The site on this N-acetyltransferase domain-containing protein from Actinomycetes poses a mixed chemical problem. Valine, leucine and tyrosine side chains lie among aspartates and arginines, so an antibody Fv must cover nonpolar surface while accommodating charges of both signs. Every structure and binding outcome here is computed, and none is measured.

Target sequence: MSGAANRADGGLRVARDADSETLRRWRNHPRVRAVSFTRHEIGPAEHAAWWTAVRADPDRRLLVHEHLGVPCGVVTFSGVTTPDRALAWGFYLDVEGLDARRQLMPAWLALERAAVAYAFDVLGARTLGGETLATNRPVLALHRRLGFAIVRRYERDVDGTPHQVVWTELSRGT

Starting Fv: VH: QITLKESGPTLVKPTQTLTLTCTFSGFLIEESVLPVSWIRQPPGKALEWLALIFFDDVKRNNPSLKSRLTVTKDTSKNQVVLTMTNMDPVDTATYYCARLVYPRKFNYWGQGTLVTVSS VL: DIQMTQSPSSLSTSVGDRVTITCRASQGISKYLAWYQQKPGKAPKLLIYEISSLQSGVASRFSGSGSGTDFTFTISSLQPEDVATYFCQQGFSQPLTFGQGTKLEIK

Modelled complex:
Amino acid sequence: MSGAANRADGGLRVARDADSETLRRWRNHPRVRAVSFTRHEIGPAEHAAWWTAVRADPDRRLLVHEHLGVPCGVVTFSGVTTPDRALAWGFYLDVEGLDARRQLMPAWLALERAAVAYAFDVLGARTLGGETLATNRPVLALHRRLGFAIVRRYERDVDGTPHQVVWTELSRGT
Amino acid sequence: QITLKESGPTLVKPTQTLTLTCTFSGFLIEESVLPVSWIRQPPGKALEWLALIFFDDVKRNNPSLKSRLTVTKDTSKNQVVLTMTNMDPVDTATYYCARLVYPRKFNYWGQGTLVTVSS
Amino acid sequence: DIQMTQSPSSLSTSVGDRVTITCRASQGISKYLAWYQQKPGKAPKLLIYEISSLQSGVASRFSGSGSGTDFTFTISSLQPEDVATYFCQQGFSQPLTFGQGTKLEIK
């Protein structure tokens, strides 16, 4: 498909205060929590503290992804100020709303493509990487199709139980 | 509908500090994920990228200009400001602000302001 | 820093002629090659990005090609309004750098 309808930012925008509660609601969806490293339901006070901290941190960037003009996902970056420009990322989606519109896979692919392009083509990253639970096979499959490689495996404690984690990484093309 | 406009002095004496302002219409710097750059062009010479700044004050400078450059923003006025210390006649150039977009290209430019550095 | 070298430095041709300008990078720059047009006293105008993609609103007589370190900009049939300076730009590595330009004139 041509990029004639694509935004110069790939559908990414700065998160606003008006987004804060929506982001908490998306994050608390059971399917999102099941694949997250923080699995408890996030209350308003905990979220507000995080919201304040992330927006004050110049090394972190919090963006909203819009698909077909509708906000539907969150992308976070860290390492924005590092000299070697090795970025880390994470994301989650409005899985319920996107399923209802039969747009989950298109929006998810669009979000990952936009985030990858932003990291390399706007932020100038040398590498982009992130943690994923080893059991989150759909994410790992999509990352592999986008060219990410698993470069490390390790354990993390999630709710007092060790879980296998993979670090996937994509390098800027040469 | 997007426009950028440079303003500031056109004549500066050697050793003085240059301050240039870029004012935006059609977008708000605080809402744009894309950075704004300063770029200069000495008469008859190639463009030289100077610096960029993001909505969250993340900055990048051309290392060839060392610590002479400071870029700041004023979100209340929708402006970005370039400050360049210890001006020299070799710094005579047309100064542009421009928006960096995917994939690392500049599709929106101000009209430029010629700054002459002479006694 | 990545050096961008253009050839020729100036060119004088006739309306209707095919124009070719080359740009060489001092190292590989992947897809991060753009071409600009600049008329006297005016800001640069983006024509081509990602080596060969035409910017919205740009006439189809302009094209780009190349890979690695060697890139070519072409005007298929020169028009009077194409009198300008043309230059390439790499976006692969900071600092972002530009070619010295090719001044295009009509005989």

Numbering is sequential along each chain. At the start, VH CDR-H1 and CDR-H2 cover target Val14, Arg61, Tyr118, Val122 and Leu123. VH CDR-H3 and VL CDR-L1 meet target Asp121, while VL CDR-L3 reaches target Arg172.

## Candidate 1

With VH L34V and D56E, predicted binding moves sharply downward. In the starting design, VH Leu34 rests against target Ala8 and Val122, and VH Asp56 forms a salt bridge with target Arg61. The candidate cannot be placed reliably. Both mutations preserve chemical character, which suggests that side-chain length or shape matters at one position or both.

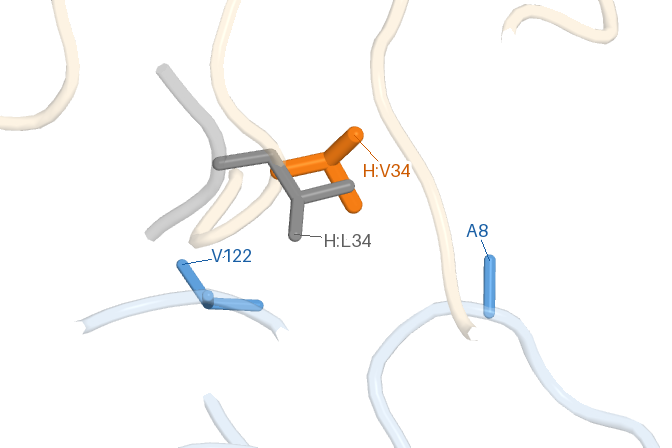
VH L34V beside target Ala8 and Val122, with the old side chain gray, the new one orange and target residues blue. Here and below, any dashes link polar atoms that lie close in one sampled model; only those that persist from model to model count as bonds in the text.

## Candidate 2

The binder is altered by VL F92Y, and its predicted grip stays about as it was. Tyrosine, like phenylalanine, lies against target Arg172 and hydrogen-bonds to it through the backbone. The added hydroxyl appears to contribute little, and the start remains the running best.

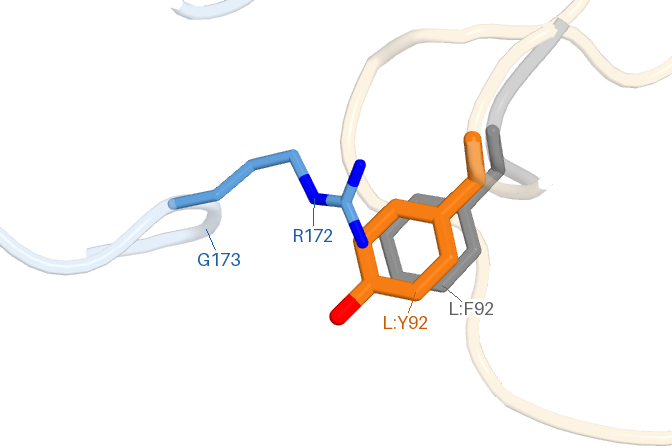
VL F92Y beside target Arg172 and Gly173.

## Candidate 3

VH F55L and D56I render the binder far less potent in predicted binding. VH Phe55 originally contacts target Val14 and Arg61, next to the VH Asp56 salt bridge. No dependable pose emerges after mutation. Isoleucine cannot pair with arginine and leucine lacks a flat aromatic face, so either loss could be responsible.

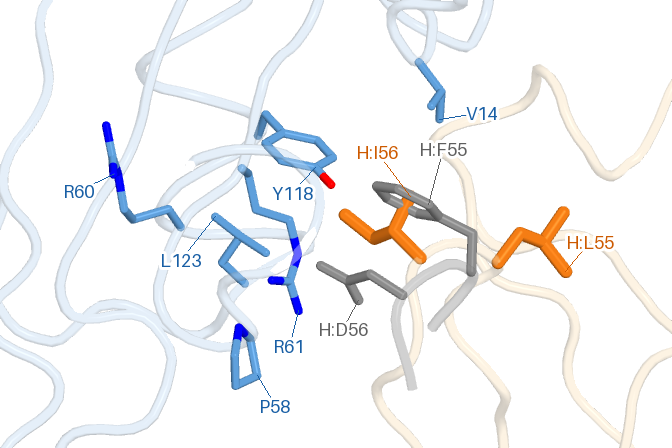
VH F55L and D56I with target residues including Val14, Pro58 and Arg61.

## Candidate 4

VH F54Y with R104D is predicted to be a severe impairment. In the running best, VH Phe54 sits against target Arg61, Val122 and Leu123, while VH Arg104 leans on target Asp121 and shares a backbone hydrogen bond with it. The new placement is uncertain. A hydroxyl among nonpolar groups and a carboxylate near Asp121 are both plausible costs.

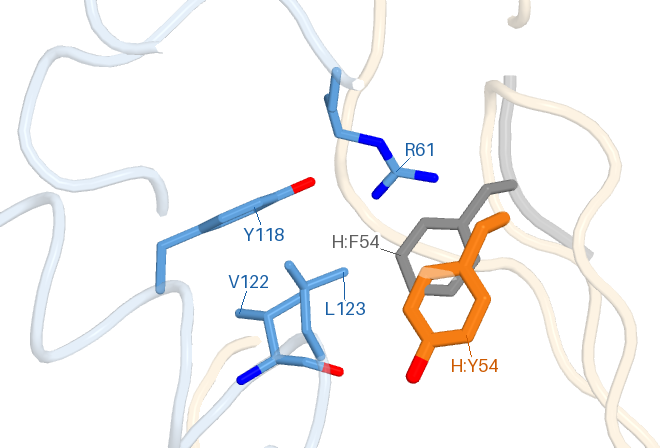
VH F54Y, superimposed on the earlier design's pose, with target Arg61, Tyr118, Val122 and Leu123.

## Candidate 5

Bearing VH E30L and R104Q, the binder is expected to bind much less strongly. VH Glu30 only grazes target Val14, whereas VH Arg104 directly engages target Asp121. This makes the lost arginine the likelier cause, but the mutations come together and yield no trustworthy pose.

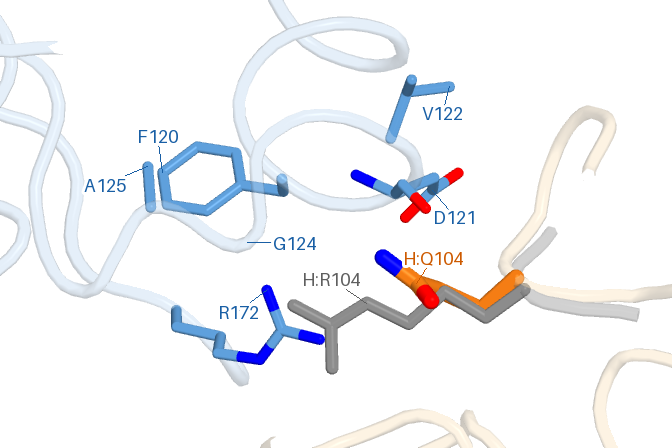
VH R104Q with target residues including Phe120, Asp121 and Arg172.

## Candidate 6

For VH F54S alone, the direction of predicted binding is steeply downward. Serine removes the ring that spans target Arg61, Val122 and Leu123, and the complex is no longer well defined. A small polar group probably cannot fill this largely nonpolar contact.

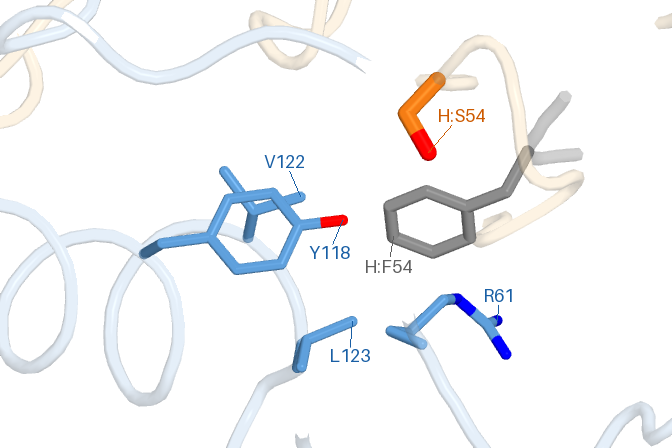
VH F54S beside target Arg61, Tyr118, Val122 and Leu123.

## Candidate 7

The binder is altered by VH R104V, and its modelled grip is greatly loosened. The contacts with target Asp121 give way to an unresolved pose, this time through a single mutation. Aspartate, glutamine and valine all lack arginine's reach and positive charge, either of which may matter beside this acidic residue.

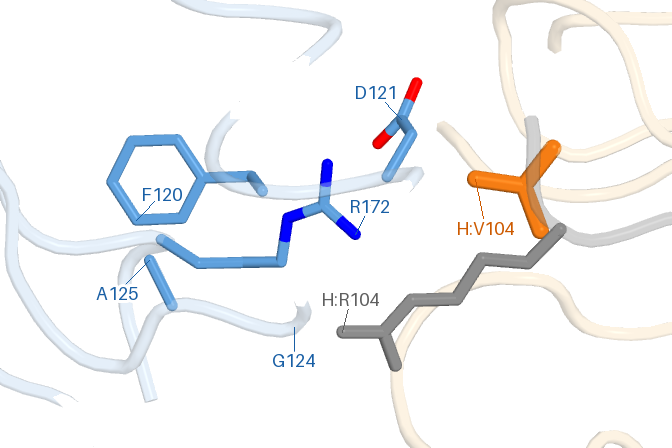
VH R104V with target residues including Asp121, Gly124 and Ala125.

## Candidate 8

VH F55Y and VL F92R leave predicted potency about the same. VH Tyr55 retains the contacts with target Val14 and Arg61, consistent with either aromatic ring serving there. VL Arg92 still lies along target Arg172, and a hydrogen bond to the target Gly173 backbone may offset their like charges. VH Glu31 also gains a backbone hydrogen bond with target Val14. The start remains the running best.

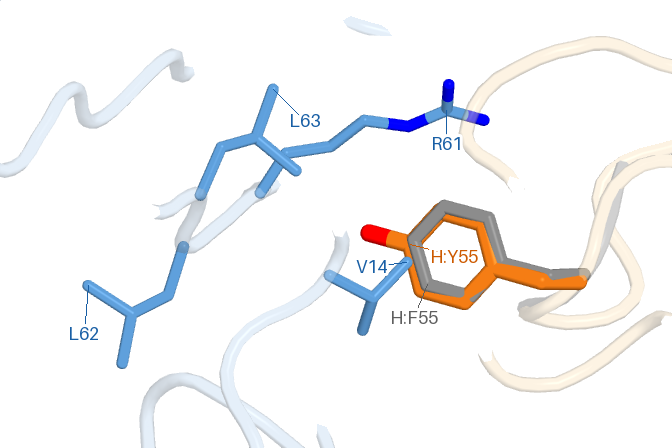
VH F55Y beside target Val14, Arg61, Leu62 and Leu63.

## Candidate 9

VH L100I is a predicted improvement. VH Leu100 only brushes target Val122, and isoleucine makes no consistent target contact, so the contacts do not explain the gain. Branching nearer the backbone might influence the shape of CDR-H3. This candidate becomes the running best.

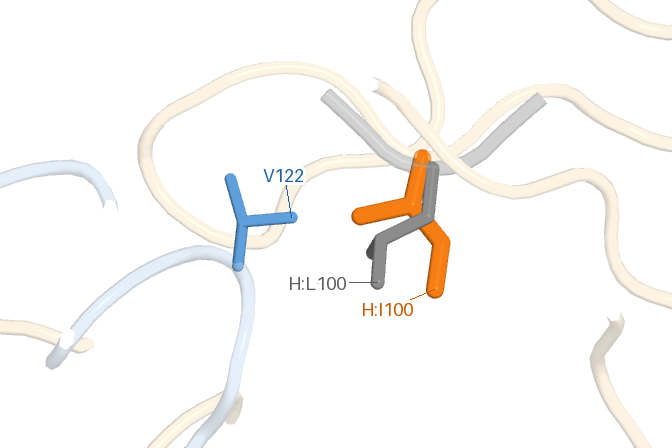
VH L100I near target Val122.

## Candidate 10

Bearing VH V33Y and R60Y, the binder is predicted to bind far less strongly. VH Val33 nestles among target Leu12, Arg13, Val14, Leu63 and Tyr118, with its backbone hydrogen-bonded to Tyr118. VH Arg60 bonds to the backbone of target Val80 and Leu123, despite nearby target Arg85. The candidate has no reliable pose. Tyrosine may crowd the first position or fail to replace the hydrogen bonds at the second.

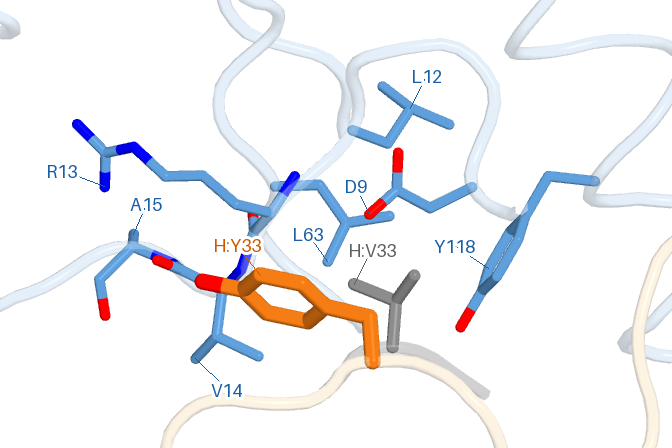
VH V33Y, superimposed on the earlier design's pose, with target residues including Arg13, Val14 and Tyr118.

## Candidate 11

With VH P103G and VL F92K, predicted binding moves downward. VH Gly103 exchanges proline's packing against target Asp121 for a backbone hydrogen bond. VL Lys92 gives up the contacts with target Arg172 and only skims target Gly173.

Elsewhere, VH Glu31 gains bonds to target Val14 and Arg16, while packing is lost between VH Val58 and target Thr81 and between VL Tyr32 and target Asp121. These mixed changes single out neither mutation, and the running best is unchanged.

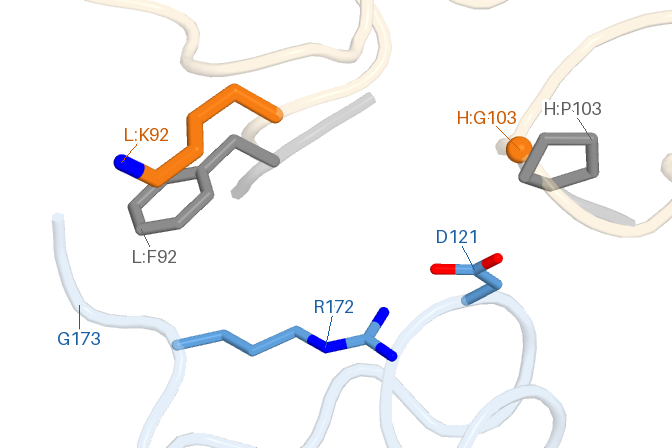
VH P103G and VL F92K with target Asp121, Arg172 and Gly173.

## Candidate 12

The binder is altered by VH S32P and F55L, which greatly loosens its computed grip. VH Ser32 has only a glancing contact with target Val14, while VH Phe55 covers target Val14 and Arg61. The candidate finds no settled placement. Both candidates with VH Leu55 fare poorly, suggesting a need for the ring, although proline could also distort CDR-H1.

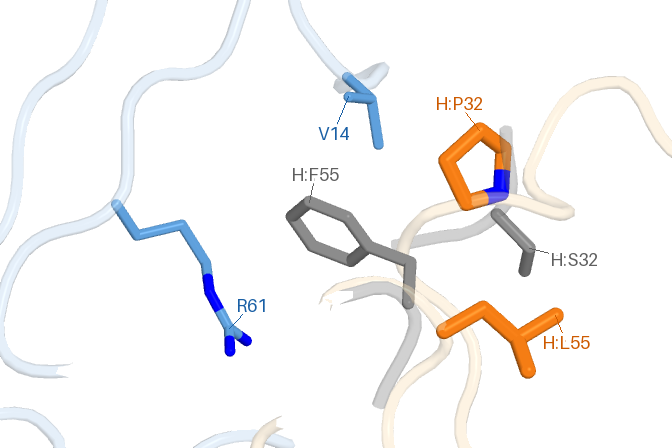
VH S32P and F55L, superimposed on the earlier design's pose, with target Val14 and Arg61.

## Candidate 13

VH P103G and VL G91S render the binder more potent in predicted binding. Proline's packing against target Asp121 dwindles to a light touch, and VL Ser91 loses glycine's backbone hydrogen bond to target Arg172. VH Tyr102 newly contacts target Tyr118, and VH Glu31 reaches target Asn6. Meanwhile, VH Val101 leaves target Ala8 and VL Tyr32 releases target Asp121.

A more flexible CDR-H3 may seat its tyrosine better, but P103G also occurs in the poorer candidate 11, so the accompanying mutation appears to matter. Both mutations join VH Ile100 in the running best.

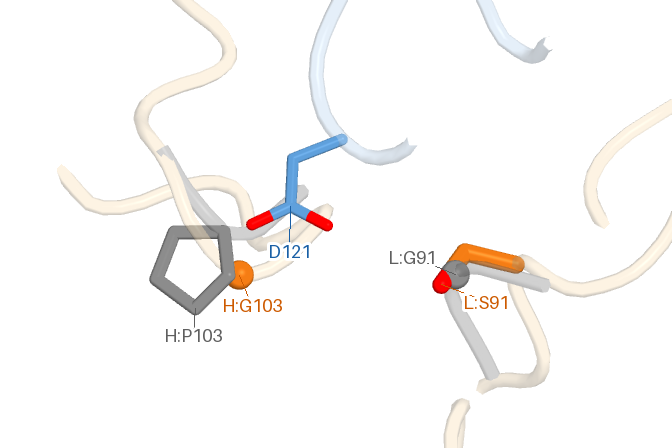
VH P103G and VL G91S near target Asp121.

## Candidate 14

VH I100L with V101A is a predicted improvement. The restored VH Leu100 lightly touches target Asp121 and Val122, where isoleucine brushes only Asp121. VH Ala101 grazes Asp121, where valine has no stable contact.

VH Arg104 gains a hydrogen bond to the target Ala125 backbone. However, VH Glu31 and Val33 lose contact with target Asn6 and Val14, respectively, and target Arg172 loses its bond to VL Phe92 and comes near the like-charged VL Lys31. The contacts offer no clear explanation, though the preference at VH position 100 may depend on its neighbours. Both mutations are kept.

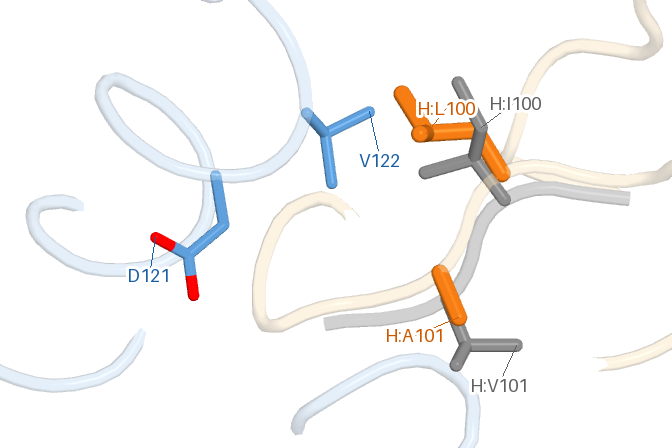
VH I100L and V101A near target Asp121 and Val122.

## The final design and the target's preferences

Candidate 14 is the overall best, with far better predicted binding than the start and a confidently modelled interface. Its net mutations are VH V101A, VH P103G and VL G91S.

Final Fv: VH: QITLKESGPTLVKPTQTLTLTCTFSGFLIEESVLPVSWIRQPPGKALEWLALIFFDDVKRNNPSLKSRLTVTKDTSKNQVVLTMTNMDPVDTATYYCARLAYGRKFNYWGQGTLVTVSS VL: DIQMTQSPSSLSTSVGDRVTITCRASQGISKYLAWYQQKPGKAPKLLIYEISSLQSGVASRFSGSGSGTDFTFTISSLQPEDVATYFCQQSFSQPLTFGQGTKLEIK

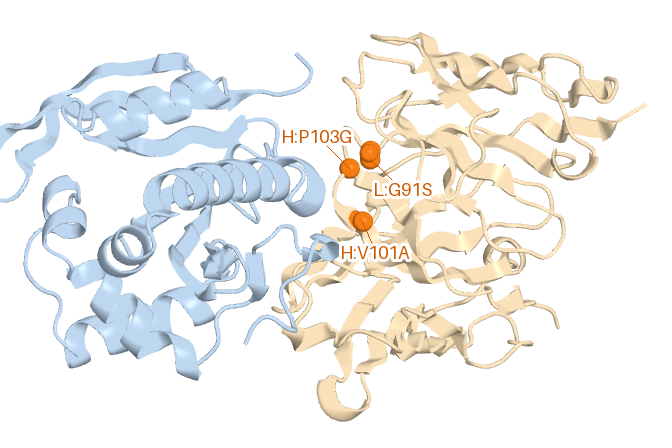
The whole final complex, with the target pale blue, the binder pale orange and side chains that differ from the start as orange spheres.

The predictions favor an interface carried mainly by VH. Aliphatic VH Val33 and Leu34 meet target Tyr118 and Val122, and VH Phe54 covers target Val122 and Leu123. Target Arg61 takes phenylalanine or tyrosine at VH position 55, together with the charge of VH Asp56. The long hydrogen-bond donors VH Arg60 and Arg104 engage the target backbone. Single mutations support VH Phe54 and Arg104 directly, while the other preferences rest on paired changes.

In combination, the predictions also favor small residues at VH positions 101 and 103 and serine at VL position 91, with VH Tyr102 lying against target Asp9, Tyr118 and Val122. VL position 92 tolerates tyrosine and, in one pairing, arginine, but lysine is suspect. The changes to avoid are removing the CDR-H2 rings or replacing VH Arg104 and, less certainly, enlarging VH Val33 or disturbing VH Asp56 and Arg60.